# A nanobody against CutA, one design at a time

How can a binder grip a surface that mixes acidic side chains, aromatic rings and exposed backbone? Charged and polar groups give up water when they are buried and need well-placed partners in return, while rings favor close packing. This is the problem posed by a site on the divalent-cation tolerance protein CutA from a Candidatus Melainabacteria bacterium.

Target sequence: MSEEVVVFVTCPATASQEFAEKLIESNVAACVNILPSIKSVYKWEGKLTVDDGEALLIIKSSLSIWTDLESKIRAIHSYEVPEIICVPIVKGHEPYLKWLNQSVLLQAQGERQKT

Starting nanobody: QVQLVESGGGLVQAGGSLRLSCAVSGRDLNDYVLGWFRQAPGKEREFVAGISWSTGRTYVADSAKGRFTISRDNAKNSVYLQMDSLKPEDTALYYCAAGRLYPKFNFANESYYDYWGQGTQVTVSS

This is the structural model for those sequences.
Amino acid sequence: MSEEVVVFVTCPATASQEFAEKLIESNVAACVNILPSIKSVYKWEGKLTVDDGEALLIIKSSLSIWTDLESKIRAIHSYEVPEIICVPIVKGHEPYLKWLNQSVLLQAQGERQKT
Amino acid sequence: QVQLVESGGGLVQAGGSLRLSCAVSGRDLNDYVLGWFRQAPGKEREFVAGISWSTGRTYVADSAKGRFTISRDNAKNSVYLQMDSLKPEDTALYYCAAGRLYPKFNFANESYYDYWGQGTQVTVSS
Repeated sequence: MSEEVVVFVTCPATASQEFAEKLIESNVAACVNILPSIKSVYKWEGKLTVDDGEALLIIKSSLSIWTDLESKIRAIHSYEVPEIICVPIVKGHEPYLKWLNQSVLLQAQGERQKT
Repeated sequence: QVQLVESGGGLVQAGGSLRLSCAVSGRDLNDYVLGWFRQAPGKEREFVAGISWSTGRTYVADSAKGRFTISRDNAKNSVYLQMDSLKPEDTALYYCAAGRLYPKFNFANESYYDYWGQGTQVTVSS
């Protein structure tokens, strides 16, 4: 059983620092890593498309607060359809996972009532 | 071709309210995002609020959160910006804009909007 999750979110690179800070201050994430420069490659209307100017947020949080986390991400995110992908942490170093859960669950109980 | 006509601007005292309207014609909007931008004298144009026509998802700039609300009316092919608790800093020429939906469409990035109205002036006196 794994309550701990990693959530991947792409966003404009220029917004990535503030985005991460808002997530932490809202107590919906324990930690956010920012990969400040990525490219996205895909097809749209039959054409190969390459986007740049984006960052990848790697968000560490808990499945038990997923609804709050996703809602906060959507409120901050300026894309019409934001990329938000959640994967479970199948295994992790126990002291780190304990810290992750404590950071999110304990703070979230207190701080979410204020926000 | 999409045509946008703004209305509802005017002079209002600080703390007051205005409702801007944008009448949209020329095309089915199901694949479009509609947005409001503003430009104060001597400043760059900035995003205010946007709405996805098909899903109804909205996004509001930080400077307007809690004070401005964007909405749509399918029957009238119209988009509205309800502006409450107006401040002198809100004084600007307000533009309605439309852009065709695109993967990773960014509400706040004006380069995604292909069609623009001529603007309606909002002046907030102190």

All structures and shifts in binding described here are computed, and none has been checked by experiment. Residues are numbered sequentially along each chain, not by an antibody scheme.

The nanobody's CDR2 and CDR3 loops meet a target loop running from H77 to E80. CDR3 also reaches the target's strands, which present Y42, W44 and E54. Every change is made in the nanobody, and each design is built on and compared with the incumbent, the best design up to that point.

## 1. K104T and F107L

Both changes lie in CDR3. K104 forms salt bridges with target E54 and E83, hydrogen-bonds to T10 and lies against Y42 and Y79. F107 rests on target Y79 and E80, and its backbone pairs with that of S78.

The design underperforms badly in silico, and the start remains the incumbent. No reliable binding geometry emerges. Losing a positive charge among acids could explain this, as could losing the ring.

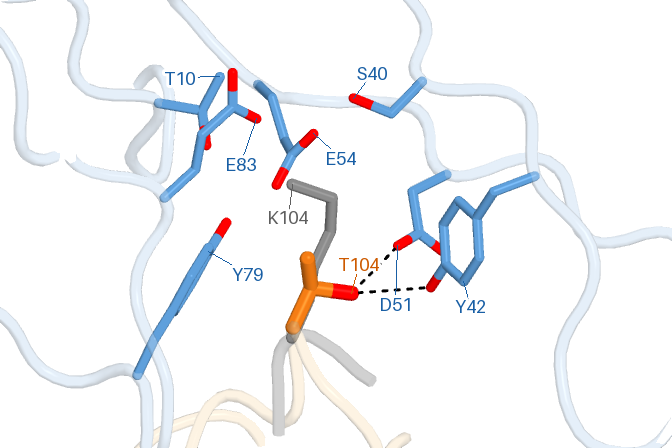
Close-up of K104T with target T10, Y42, E54, Y79 and E83, showing the old side chain in gray, the new one in orange and target residues in blue. Only one of the repeated predictions is pictured each time, with dashes for its possible hydrogen bonds; some don't hold up in repeat predictions, and the text doesn't count them.

## 2. P103M and N106D

In CDR3, P103 sits against target Y42 and W44, while N106 hydrogen-bonds to target S78 and touches Y79.

The pair is predicted to strengthen binding and is carried forward. Both new residues keep their predecessors' partners. The binder's Y102 gains hydrogen bonds to target Y42 and D51, while K104 loses its bond to T10. Flexible methionine may fit the rings better, but neither change can be credited alone.

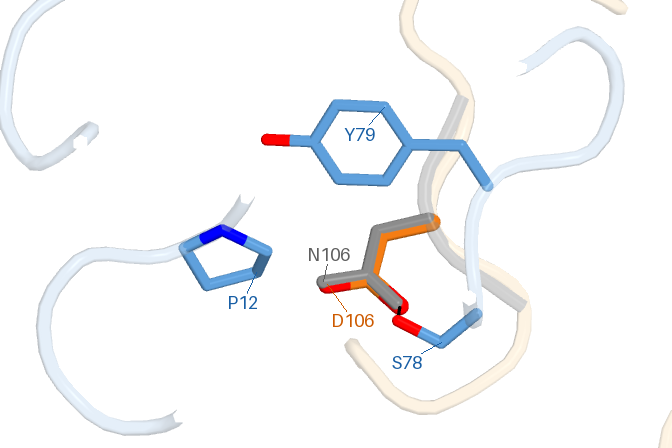
Close-up of N106D with target P12, S78 and Y79.

## 3. S52R

S52, in CDR2, touches target E80 and hydrogen-bonds to it.

Arginine here underperforms in silico and is dropped. It forms a salt bridge with E80, but the binder's R57 loses its packing against E80 and its bonds to the backbone of target H77 and Y79. The long side chain probably crowds this neighbor, costing more than the charge pair returns.

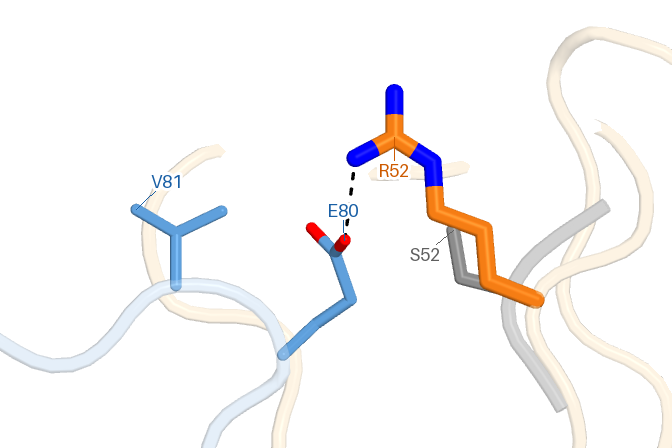
Close-up of S52R with target E80 and V81.

## 4. L101S

L101, in CDR3, lays a hydrocarbon side chain against target E80.

Serine is predicted to strengthen binding and joins the incumbent. It hydrogen-bonds to E80, and new packing appears between binder V33 and target E80, binder R57 and target P82, and binder Y102 and target Y42. A small hydroxyl group likely suits the carboxylate while letting nearby residues settle closer.

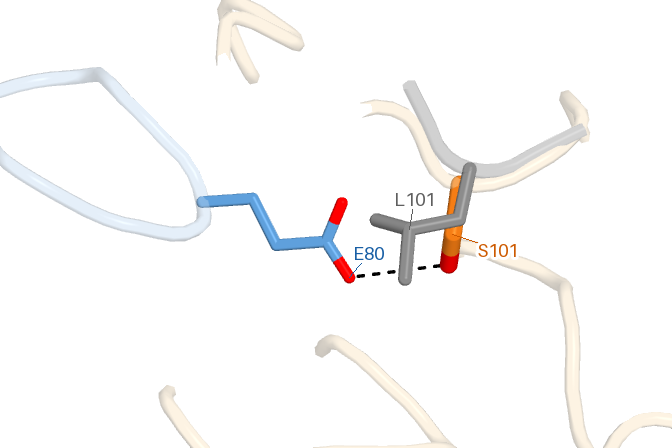
Close-up of L101S with target E80.

## 5. V33G and F107M

V33, in CDR1, now touches target E80. F107 covers target Y79 and E80 and pairs with the S78 backbone.

Predicted binding weakens sharply, and the incumbent stays. G33 has no lasting contact with the target, and M107 keeps only the backbone bond. Both changes strip packing from around E80, a plausible cause that cannot be divided between them.

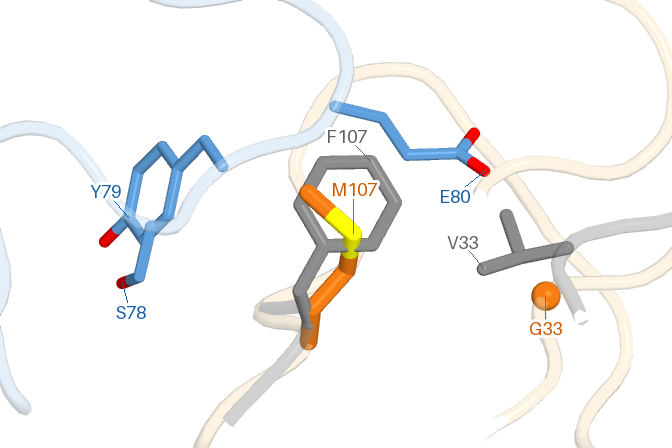
Close-up of F107M and V33G with target S78, Y79 and E80.

## 6. R57I

R57, in CDR2, hydrogen-bonds to the backbone of target R74, H77 and Y79 and lies against E80 and P82. It also sits near the like charge of R74.

The change is predicted to weaken binding and is not kept. I57 merely grazes R74 and E80. Isoleucine has no side-chain donors for backbone carbonyls, and those bonds apparently matter more than relief from charge repulsion.

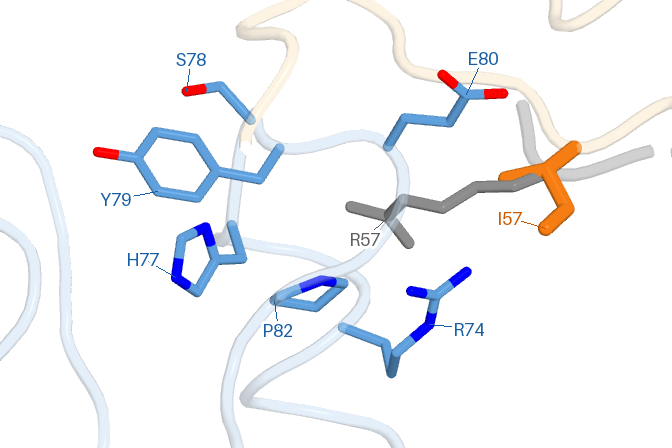
Close-up of R57I with target R74, H77, Y79, E80 and P82.

## 7. S52N and Y59T

In CDR2, S52 hydrogen-bonds to target E80. Y59 bonds to the backbone of target I76 and rests against H77 and S78.

This design falls far below the incumbent in silico. N52 keeps the E80 bond, but T59 loses steady contact, and the binder's R57 releases the backbone of target R74 and H77. Threonine is probably too short to replace tyrosine, though the larger asparagine may contribute.

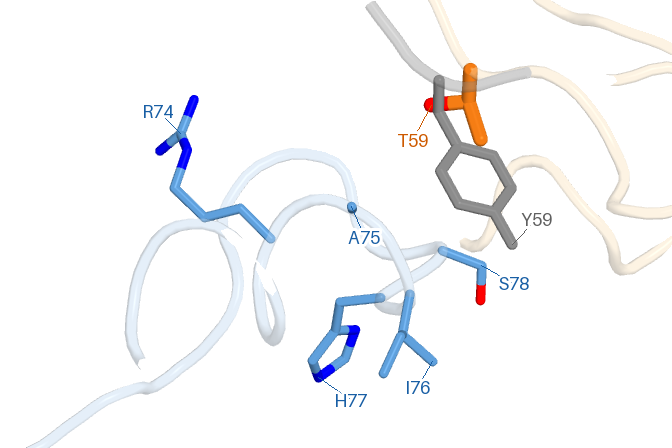
Close-up of Y59T with target R74, A75, I76, H77 and S78.

## 8. S52L

Leucine replaces the CDR2 serine that hydrogen-bonds to target E80.

A large weakening of binding is predicted, so serine stays. L52 touches E80 without bonding to it, and binder V33 and R57 lose their packing there. New contacts, including a salt bridge from binder K104 to target D51, do not compensate. Position 52 seems to need both small size and polarity.

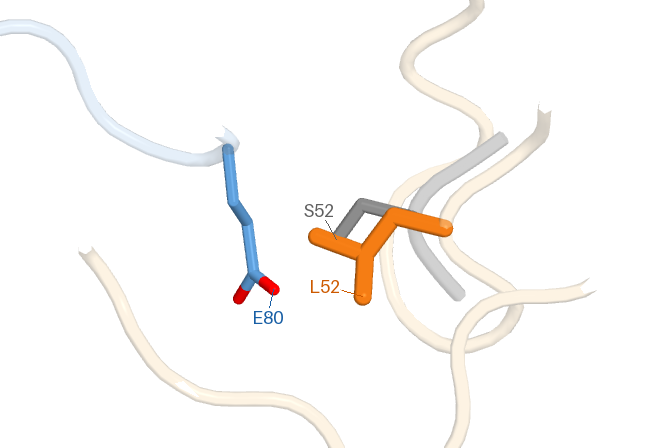
Close-up of S52L with target E80.

## 9. V33F and S101D

Both old residues meet target E80, V33 through packing and S101 through a hydrogen bond.

The design underperforms severely in silico and is discarded. With no dependable model of the complex, new contacts cannot be read. Aspartate would put a negative charge beside E80, and phenylalanine would add bulk. Either could be disruptive.

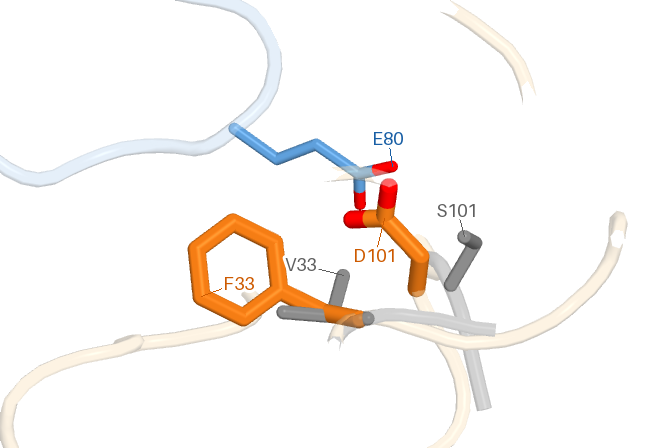
Close-up of S101D and V33F with target E80, with the variant laid onto the earlier design's pose.

## 10. R57D and D106N

R57 bonds to the target backbone near R74. D106, here returned to asparagine, hydrogen-bonds to target S78 and touches Y79.

Together the changes are predicted to weaken binding greatly, and neither is kept. D57 forms a salt bridge with R74 but gives up the backbone bonds, while N106 retains its partners. The loss of arginine is the likelier cause, although the reversion may also count.

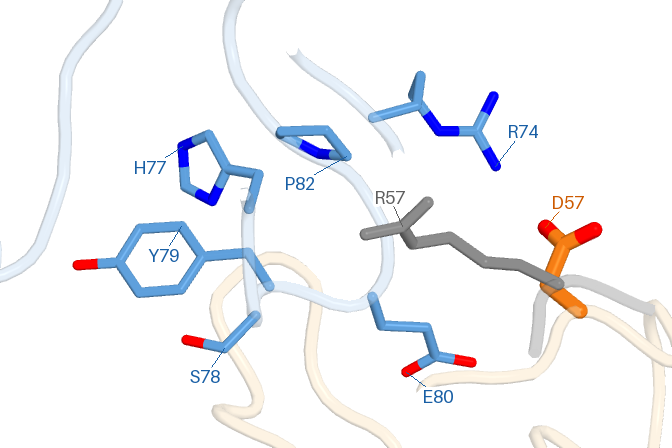
Close-up of R57D with target R74, H77, Y79, E80 and P82.

## 11. M103S and A108Y

In CDR3, M103 lies against target Y42 and W44, and A108 only brushes target S78.

The incumbent outperforms this design by a wide margin in silico. S103 gains a backbone bond to target V81 but leaves the rings, and Y108 still hardly reaches S78. Lost nonpolar packing is a reasonable explanation, though the tyrosine's effect is not isolated.

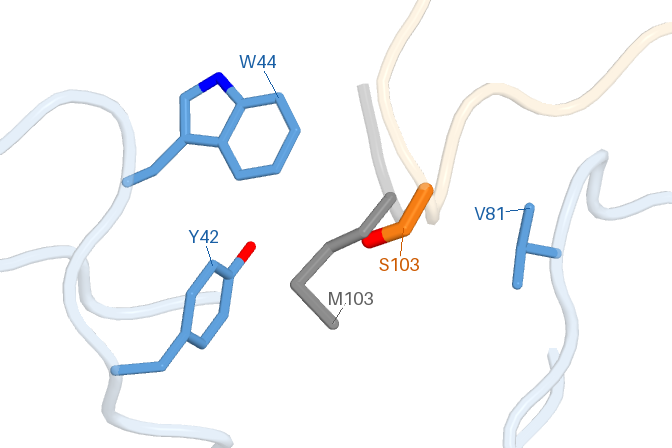
Close-up of M103S with target Y42, W44 and V81.

## 12. S101K and K104Y

S101 hydrogen-bonds to target E80. K104 forms salt bridges with target E54 and E83 and lies against Y42 and Y79.

Binding is predicted to weaken, leaving the incumbent in place. K101 gains a salt bridge with E80 and a backbone bond to target W44. Y104 keeps the aromatic contacts and hydrogen-bonds to E83, but has no salt bridges. The new charge pair may not repay those lost, or lysine may be too large at 101.

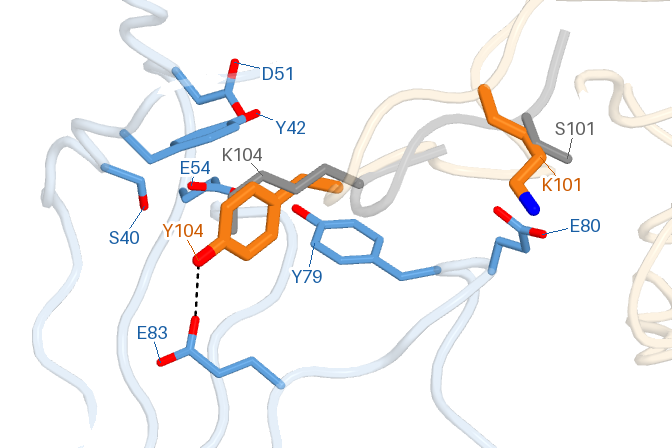
Close-up of K104Y and S101K with target Y42, E54, Y79, E80 and E83.

## 13. T55S and Y102R

T55, in CDR2, has no persistent target contact. Y102, in CDR3, rests on target Y42 and W44, hydrogen-bonds to Y42 and makes a backbone bond to E80.

This design outperforms the incumbent in silico and replaces it. R102 keeps the Y42 bond and W44 packing and adds a salt bridge with target D51, which binder K104 now also touches. S55 stays out of contact, so arginine, able to serve both ring and acid, is the probable but unproven source of the gain.

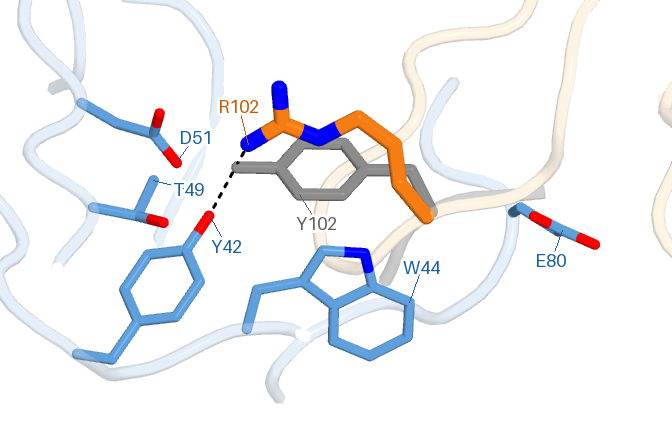
Close-up of Y102R with target Y42, W44, D51 and E80.

## 14. R57L and S101H

R57 bonds to the backbone of target R74, H77, Y79 and E80. S101 bonds to target E80.

The pair is predicted to weaken binding and is set aside. H101 preserves the hydrogen bond, whereas L57 only rests against E80. Binder K104 also loses its salt bridge with target E83. The missing backbone bonds are the likely cost, as with isoleucine, though histidine's size could add to it.

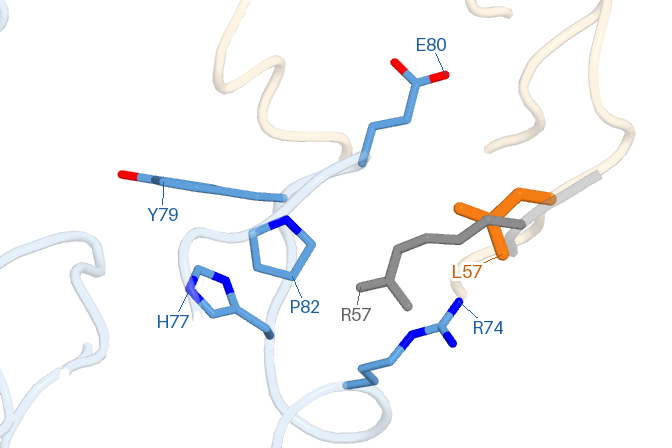
Close-up of R57L with target R74, H77, Y79, E80 and P82.

## 15. V33H

V33 makes a nonpolar contact with target E80.

Histidine underperforms in silico, so valine remains. H33 still touches E80, but binder S52 and S101 both lose their hydrogen bonds to it. The ring probably disturbs the close arrangement that lets the serines reach the carboxylate.

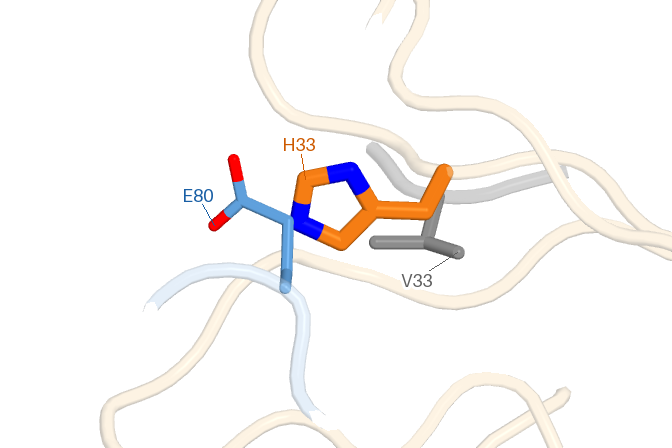
Close-up of V33H with target E80.

## 16. R57K and K104R

Both changes preserve charge. R57 holds the target backbone at R74, H77, Y79 and E80, while K104 bonds to target T10 and pairs with E54 and E83.

Weaker binding is predicted, and the incumbent stands. K57 keeps only the Y79 and E80 backbone bonds. R104 trades T10 for S40 and adds a salt bridge with target D51. Lysine's single amino group probably cannot span what arginine's broad guanidinium does, but the effect of R104 alone is unknown.

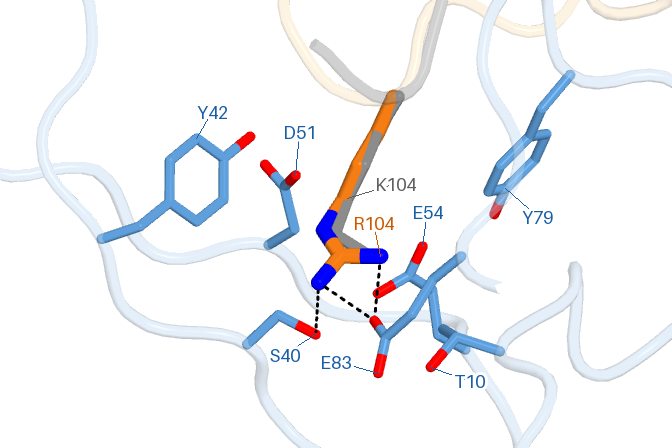
Close-up of K104R with target T10, S40, D51, E54 and E83.

## 17. V33I and S52N

V33 and S52 both touch target E80, and the serine also hydrogen-bonds to it.

In silico, the design underperforms heavily and is not retained. Both new residues keep those contacts, yet binder S101 loses its bond to E80 and binder R57 leaves target P82. Modest enlargements may together overfill the space.

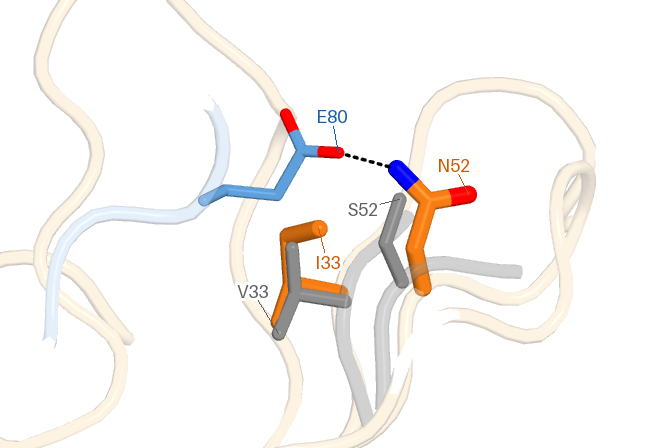
Close-up of S52N and V33I with target E80.

## 18. V33I and R102H

V33 touches target E80. R102 bonds to target Y42, rests on W44 and forms a salt bridge with D51.

These changes are predicted to weaken binding, and neither is adopted. I33 still touches E80, while H102 keeps only W44. Histidine, shorter and mostly neutral, likely cannot replace arginine's polar contacts, though isoleucine may share the cost.

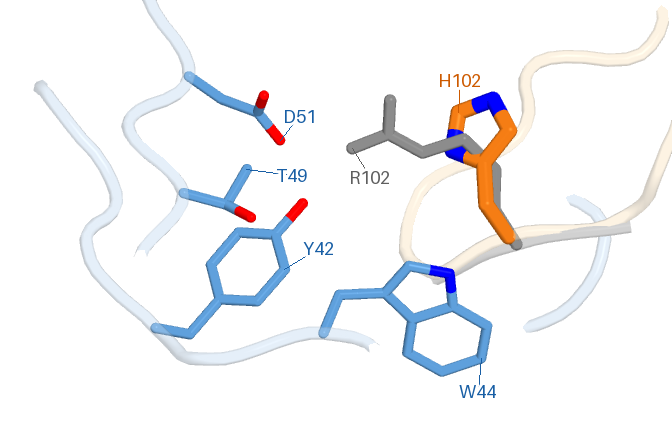
Close-up of R102H with target Y42, W44, T49 and D51.

## What this target wants

Design 13 is the best overall, carrying T55S, L101S, Y102R, P103M and N106D. It far outperforms the start in silico, and its interface is modelled with confidence.

Final sequence: QVQLVESGGGLVQAGGSLRLSCAVSGRDLNDYVLGWFRQAPGKEREFVAGISWSSGRTYVADSAKGRFTISRDNAKNSVYLQMDSLKPEDTALYYCAAGRSRMKFDFANESYYDYWGQGTQVTVSS

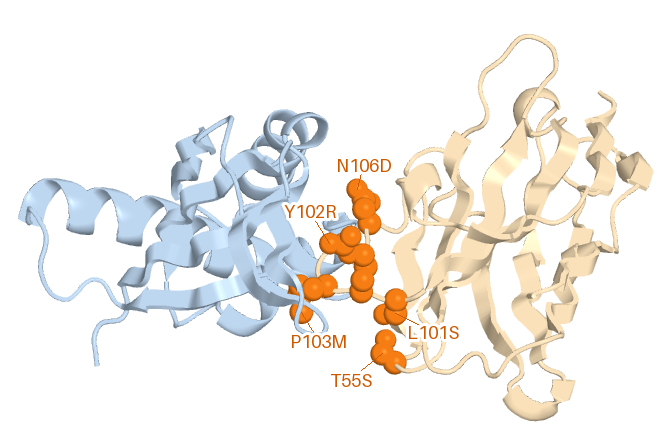
The whole final complex, with the target pale blue, the binder pale orange and side chains that differ from the start as orange spheres.

Around target E80, the predictions favor small side chains: serines at binder positions 52 and 101 for hydrogen bonding, and valine at 33 for packing. Along the target backbone from R74 to E80, they favor arginine at 57, despite the nearby positive charge, with Y59 beside it.

On the strands, the favored design pairs R102 with target D51 and K104 with target E54 and E83, and lays M103 against target Y42 and W44. Binder D106 and F107 hold target S78 and Y79, while the F105 backbone pairs with that of E80. These preferences, like that for Y59, are less certain because their positions are changed only in pairs, and F105 is untested.

The predictions argue against adding bulk around E80, replacing R57, or stripping away side chains that cover the target's rings. A new salt bridge is expected to help only if the surrounding hydrogen bonds and packing largely survive it.